# Fitting an antibody Fv to a Cytophagia glyoxalase

A lone arginine, long and positively charged, sits among the helices and loops that form the binding site on this glyoxalase from Cytophagia. The structures described here, and whether each swap strengthens, weakens or preserves binding, come from computation rather than measurement.

Target sequence: MQNTLETSPAEQIQNELLRPILKSQNGLILALFRHYLTKHKFNFARSSPEDQSVFIDHTLKKDQKFKNLMIGIIVGHFSAAQWQRYAPHEEELNRRIATMLIKRIDSQKAQLMG

Starting Fv: VH: QVQLQESGAELVRPGASVKLSCKASGYTFTDSHMNWVKQRPGQGLEWIGNINPSNGNTNYNQKFKDKATLTVDKSSNTAYIQLSSPTSEDSAVYYCTRLGLKNSYWGQGTTLTVSA VL: DIQLTQSPALMSASPGEKVTMTCSASSSVLLMYWYQQKPRSSPKPWIYLTSYLQSGVPARFSGSGSGTSYSLTISSMEAEDAATYYCQQDYDTQITFGGGTKLELK

The predicted pose of the binder on its target:
Amino acid sequence: MQNTLETSPAEQIQNELLRPILKSQNGLILALFRHYLTKHKFNFARSSPEDQSVFIDHTLKKDQKFKNLMIGIIVGHFSAAQWQRYAPHEEELNRRIATMLIKRIDSQKAQLMG
Amino acid sequence: QVQLQESGAELVRPGASVKLSCKASGYTFTDSHMNWVKQRPGQGLEWIGNINPSNGNTNYNQKFKDKATLTVDKSSNTAYIQLSSPTSEDSAVYYCTRLGLKNSYWGQGTTLTVSA
Amino acid sequence: DIQLTQSPALMSASPGEKVTMTCSASSSVLLMYWYQQKPRSSPKPWIYLTSYLQSGVPARFSGSGSGTSYSLTISSMEAEDAATYYCQQDYDTQITFGGGTKLELK
Repeated sequence: MQNTLETSPAEQIQNELLRPILKSQNGLILALFRHYLTKHKFNFARSSPEDQSVFIDHTLKKDQKFKNLMIGIIVGHFSAAQWQRYAPHEEELNRRIATMLIKRIDSQKAQLMG
Repeated sequence: QVQLQESGAELVRPGASVKLSCKASGYTFTDSHMNWVKQRPGQGLEWIGNINPSNGNTNYNQKFKDKATLTVDKSSNTAYIQLSSPTSEDSAVYYCTRLGLKNSYWGQGTTLTVSA
Repeated sequence: DIQLTQSPALMSASPGEKVTMTCSASSSVLLMYWYQQKPRSSPKPWIYLTSYLQSGVPARFSGSGSGTSYSLTISSMEAEDAATYYCQQDYDTQITFGGGTKLELK
């Protein structure tokens, strides 16, 4: 039995594909979230730091339309071969994409204050 | 742990200005707006307005903009509502409340009675 | 300003009955909140972010809705559920409450 030092296929895809794409798309990710805030008239700058984090988490987990848009931006960078690696793990990887988006937006909340 | 302690019941005559207080503890006072809510006997909840303790900026329900003035004292973690020219229609319970997306906290309410 | 209309204003239910009350917004809102209030008590947070139960709220309660139409449901009425329920929204800079639904035990 192999020890727990090996990375799973999902973790390999996360590290090799998802993280670089999220980094390269950082500006668009923030622009889309800012647009969402404006469209829904959420007063982010006047919310407490706790409520800002709650809102980011809730939006990326529960607003299915927006969540699918954001996931689509990331997955849209895949080649056909990369898609074939992704597809068997789609549910898990989509949860990981959502989590990484939440963390990325939350860590840059200051850029959303304007 | 979060506590909002409101001032005691008030009995005033019509026209006598009154100021109610709400002392906050258990959180960083400047992190959240403080809201005030009116409830007349047997009636529903009416939002009066709120105030950002960090800068003093206010938002008012238009109905109350000429009636209520909201202020804070950051040094004592206390929010205030002042009611101008009270009438019998201002007799109500006044709540201070921290309304959040997940956690909301309410004071015990202050009963104001305006009687001739 | 967004007006919230709760229906019905008053209702009765026997133990075990399903209870549904509604909250309609004059314009689309993103999220809805619900409070339970019993006589001589402050309102208690009950449901947040449209559908999440506050700690200690019985599982027989649920919240749902989107846009302009929201509801609170009790799957099986219990005597302790007799109370007034208020919906509340925080869209834009204005906070508003519904007029309340008073739920009585039949």

The prefixes H: and L: mark the antibody's heavy and light chains, each numbered sequentially, and target residues have no prefix. At the start, H:His33 lies against that arginine, Arg46. H:Leu101 nestles among Phe42, Asp51, Val54 and Phe55, while the light chain reaches His40, Lys41, Phe55, His58 and Lys62. Each variant is built on the template, meaning the best design so far.

1. With L:leucine 49 to tryptophan and L:threonine 93 to histidine, the predicted hold on the target loosens sharply. L:Leu49 rests against His58 and L:Thr93 grazes Asn43, but the variant cannot be placed reliably. Tryptophan may be too bulky beside His58, though either swap could be responsible.

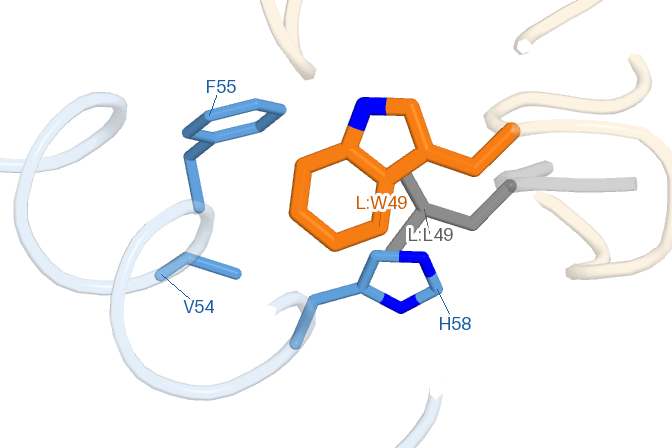
L:leucine 49 to tryptophan, with the old side chain gray, the new one orange, and the target's Val54, Phe55 and His58 blue. Dashes in these pictures mark polar contacts in a single prediction; the discussion ignores those that don't recur across predictions.

2. Where L:leucine 31 to phenylalanine and L:threonine 93 to aspartate are made, computed affinity climbs. The leucine touches only His58, whereas the ring also reaches Phe55, plausibly suiting this aromatic patch. L:Asp93 finds no lasting partner. Elsewhere, H:Lys102 and H:Asn103 gain hydrogen bonds to Asp51, while H:Arg98 loses its salt bridge to Glu50, H:His33 its hydrogen bond to Arg46, and L:Leu30 its contact with Phe55. Both swaps enter the template.

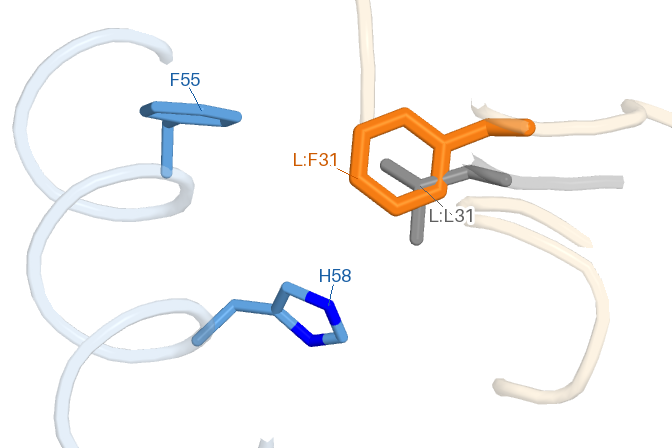
L:leucine 31 to phenylalanine, beside Phe55 and His58.

3. After H:asparagine 103 to aspartate and L:phenylalanine 31 to leucine, modelled binding is far worse than the template's. H:Asn103 touches Glu50 and hydrogen-bonds to Asp51, so a negative charge there is probably repelled. The ring against Phe55 and His58 also goes, and no dependable complex emerges.

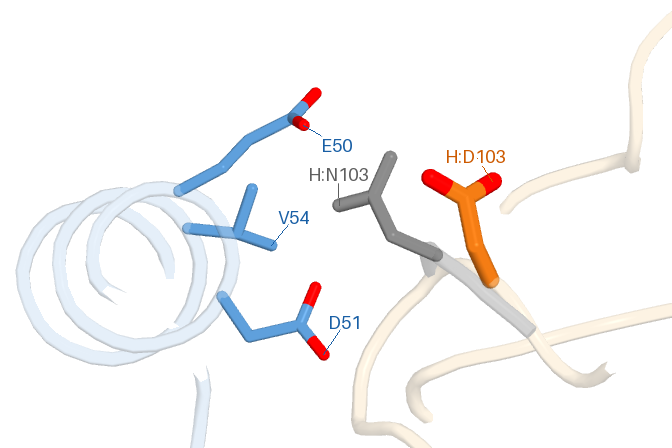
H:asparagine 103 to aspartate, near Glu50, Asp51 and Val54.

4. With H:serine 32 to arginine and H:glycine 100 to leucine, the expected grip weakens greatly. The small originals just brush Ser48 and Asp51, respectively. The variant has no trustworthy placement, perhaps because larger side chains lack room here.

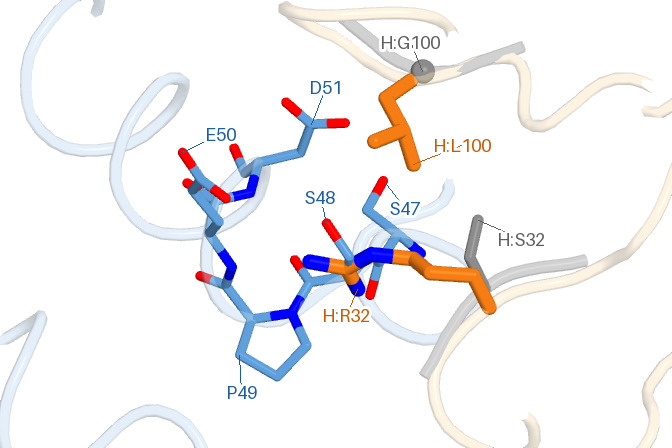
H:serine 32 to arginine and H:glycine 100 to leucine, overlaid on the template's pose beside Ser47 through Asp51.

5. Where H:lysine 102 to asparagine joins L:aspartate 93 to glutamate, predicted affinity falls steeply. The lysine leans on Val54 and bonds to Asp51 through its backbone, whereas L:Asp93 has no stable contact. That makes the lysine the likelier loss, but the variant's position is too uncertain to tell.

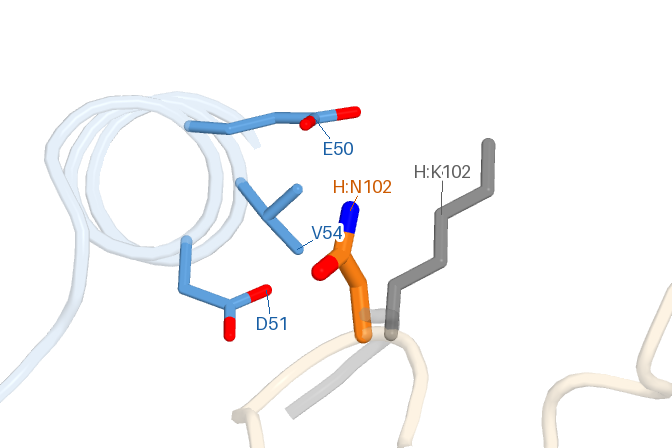
H:lysine 102 to asparagine, overlaid on the template's pose near Glu50, Asp51 and Val54.

6. After L:tyrosine 52 to tryptophan and L:aspartate 93 to leucine, computed binding is worse than the template's. In the template, the tyrosine touches and hydrogen-bonds to His58; tryptophan meets Lys62 instead. L:Leu93 reaches Asn43 and Arg46, and the H:Arg98 salt bridge returns, so leaving His58 may outweigh these gains.

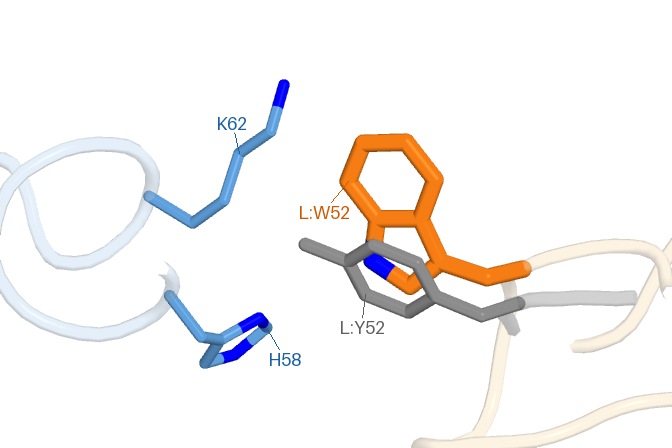
L:tyrosine 52 to tryptophan, with His58 and Lys62.

7. With H:aspartate 31 to serine and H:asparagine 103 to glycine, the modelled hold loosens drastically. H:Asp31 sits against Pro49, and H:Asn103 against Glu50 and Asp51. Glycine removes a hydrogen-bonding side chain and may make the loop floppier, but there is no credible bound structure to check.

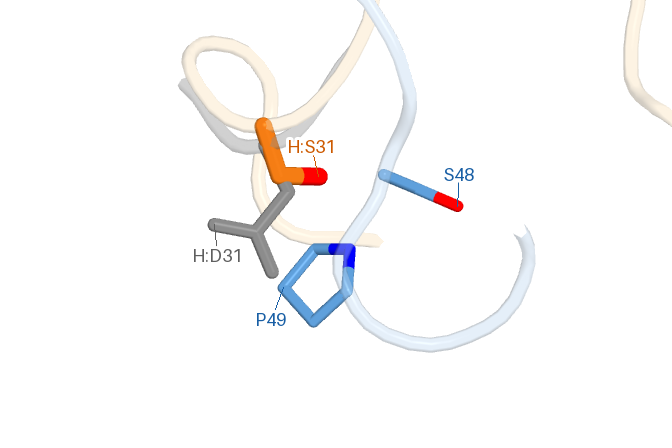
H:aspartate 31 to serine, beside Ser48 and Pro49.

8. Where L:tyrosine 52 to valine and L:tyrosine 91 to leucine are made, expected affinity drops. The rings contact His58 and Lys41, respectively, while neither replacement keeps a steady partner, probably for lack of reach. Despite some new heavy-chain contacts, H:Lys102 and H:Asn103 lose their backbone bonds to Asp51, and H:His33 leaves Arg46.

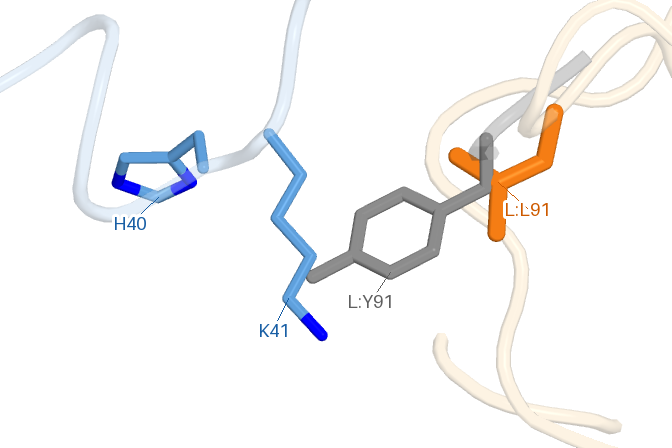
L:tyrosine 91 to leucine, near His40 and Lys41.

9. After H:leucine 101 to proline and L:tyrosine 91 to asparagine, predicted binding is far below the template's. The leucine fits against Phe42 and Phe55, with its backbone bonded to Asp51, and the tyrosine covers Lys41. Proline has no amide hydrogen to donate, which may help explain why the variant finds no convincing fit.

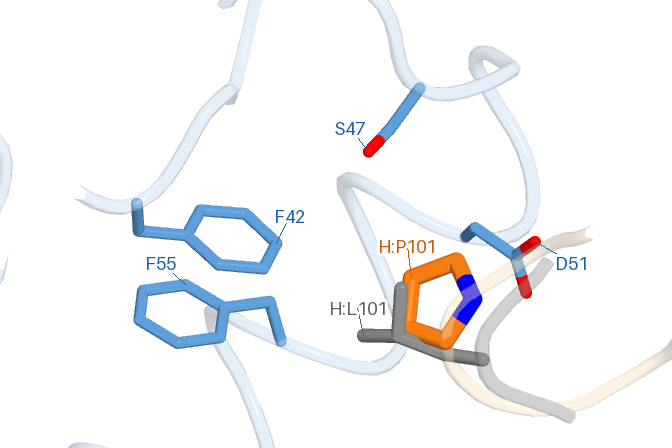
H:leucine 101 to proline, overlaid on the template's pose among Phe42, Ser47, Asp51 and Phe55.

10. With H:lysine 102 to tyrosine and L:tyrosine 52 to leucine, the computed hold slackens severely. The swaps remove a positive charge near Asp51 and a ring against His58. Either loss could matter, and the new contacts cannot be assigned with confidence.

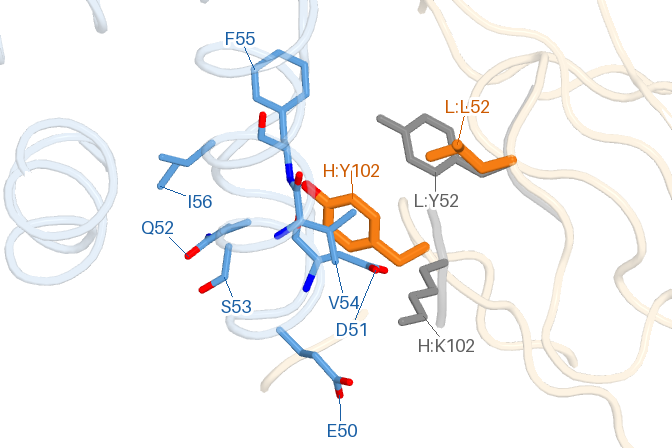
H:lysine 102 to tyrosine and L:tyrosine 52 to leucine, overlaid on the template's pose with Glu50 through Ile56.

11. Where H:histidine 33 to glutamate accompanies H:asparagine 103 to lysine, modelled affinity plunges. The histidine contacts Arg46 and the asparagine Glu50 and Asp51, so both new charges look complementary. Yet no reliable complex results, suggesting that shape and hydrogen-bond geometry may matter more than simple charge matching.

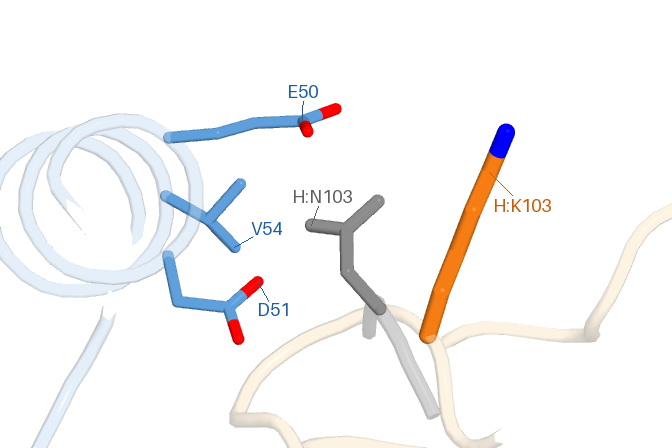
H:asparagine 103 to lysine, near Glu50, Asp51 and Val54.

12. After L:tyrosine 52 to phenylalanine and L:tyrosine 91 to arginine, predicted binding is better than the template's. Phenylalanine stays against His58 without the hydrogen bond, so the hydroxyl appears dispensable. Arginine keeps the contact with Lys41, presumably through its long hydrocarbon stem. Nearby, L:Asp90 gains a salt bridge to Arg46, and the backbones of L:Asp92 and Lys41 form a hydrogen bond. The swaps' effects cannot be separated, and both join the template.

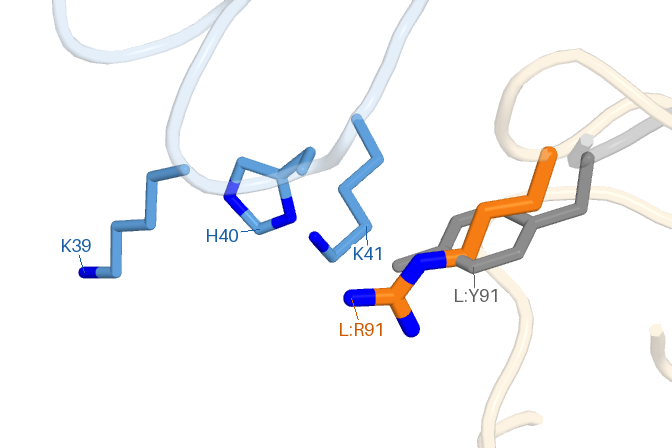
L:tyrosine 91 to arginine, beside Lys39, His40 and Lys41.

13. With H:histidine 33 to tryptophan and L:aspartate 90 to tyrosine, the expected hold loosens. Tryptophan, like histidine, touches Arg46 and bonds to its backbone, but L:Tyr90 gives up the salt bridge and finds no regular partner. That loss, along with lost backbone bonds from H:Lys102 and H:Asn103 to Asp51, may outweigh the contacts gained elsewhere.

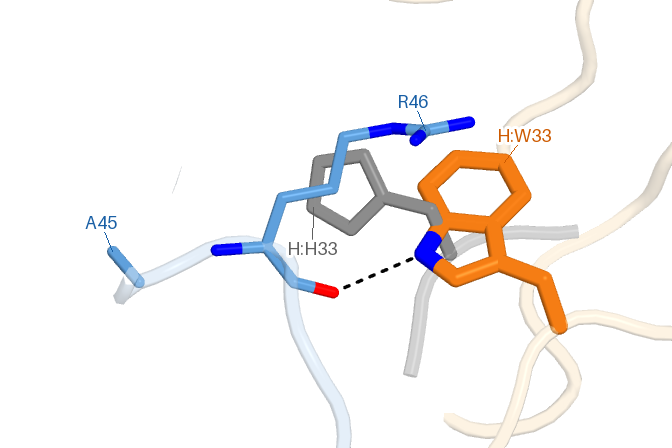
H:histidine 33 to tryptophan, with Ala45 and Arg46.

14. Where H:aspartate 31 to glutamine and L:isoleucine 95 to tryptophan are made, computed affinity falls a long way. The aspartate rests on Pro49, and the isoleucine only skims Arg46. Both replacements are larger and might crowd the interface, though the variant's placement is unresolved.

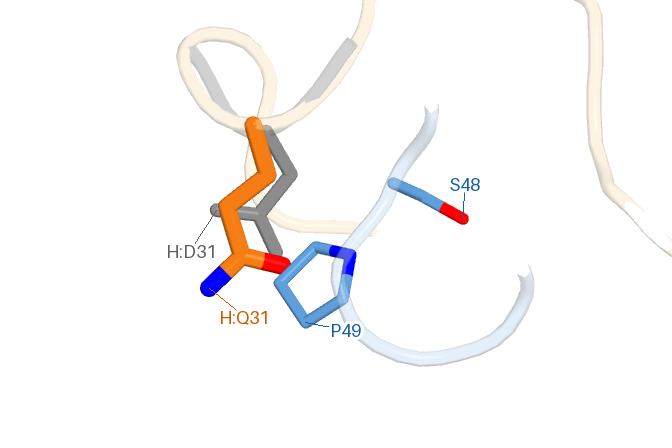
H:aspartate 31 to glutamine, overlaid on the template's pose beside Ser48 and Pro49.

15. After H:asparagine 50 to aspartate and L:phenylalanine 31 to tyrosine, modelled binding is on par with the template's. H:Asp50 turns a glancing contact with Arg46 into a salt bridge while L:Asp90 loses its own, possibly an even trade. L:Tyr31 keeps Phe55 and His58 and adds a hydrogen bond to the latter. Neither swap is carried forward.

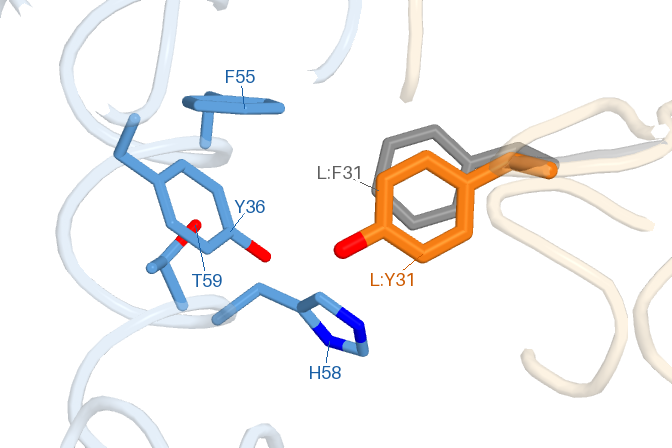
L:phenylalanine 31 to tyrosine, among Tyr36, Phe55, His58 and Thr59.

16. With H:leucine 101 to methionine and L:leucine 30 to glutamine, the predicted hold becomes much looser. Methionine preserves its predecessor's contacts, while the polar glutamine keeps His40 but loses Phe55. L:Arg91 also leaves Lys41, and L:Asp92 loses its backbone bond there. These losses point toward the light chain, although methionine may contribute.

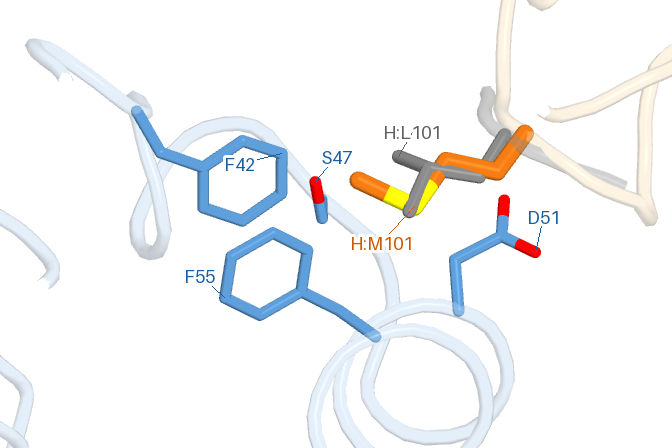
H:leucine 101 to methionine, among Phe42, Ser47, Asp51 and Phe55.

The best design overall is variant 12, which carries L:Phe31, L:Phe52, L:Arg91 and L:Asp93. It is predicted to bind far better than the starting Fv, with moderate confidence in its modelled interface.

Final Fv: VH: QVQLQESGAELVRPGASVKLSCKASGYTFTDSHMNWVKQRPGQGLEWIGNINPSNGNTNYNQKFKDKATLTVDKSSNTAYIQLSSPTSEDSAVYYCTRLGLKNSYWGQGTTLTVSA VL: DIQLTQSPALMSASPGEKVTMTCSASSSVLFMYWYQQKPRSSPKPWIYLTSFLQSGVPARFSGSGSGTSYSLTISSMEAEDAATYYCQQDRDDQITFGGGTKLELK

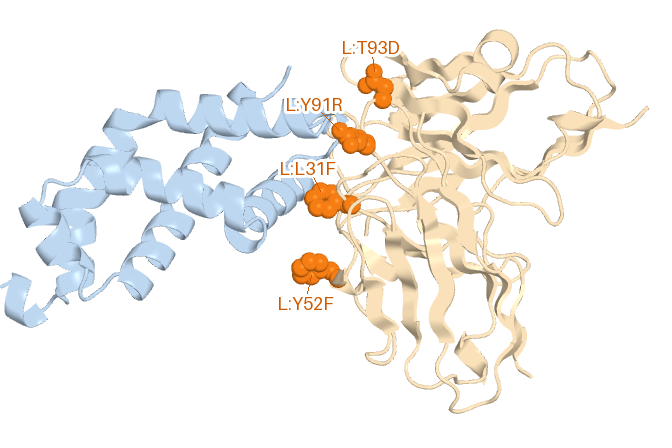
The whole final complex, with the target pale blue, the binder pale orange, and side chains that differ from the start as orange spheres.

Because the swaps come in pairs, preferences at single positions are inferences. The predictions favor a hydrophobic H:Leu101 against Phe42 and Phe55, followed by H:Lys102 and a neutral, polar H:Asn103, with this stretch of backbone bonding to Asp51. They favor phenyl-sized rings at L:31 and L:52 around His58, supported by leucines at L:30 and L:49. Arg46 appears best served by H:His33 and a nearby carboxylate such as L:Asp90, and Lys41 by a long side chain at L:91 beside the backbone of L:Asp92.

The predictions discourage disturbing H:101 through H:103, replacing H:Asp31 against Pro49, adding bulk at H:32, H:100, L:49 or L:95, and putting an aliphatic residue or tryptophan at L:52. They also give little reason to pursue the salt bridge to Glu50 at the expense of the aromatic packing and the hydrogen bonds around Asp51.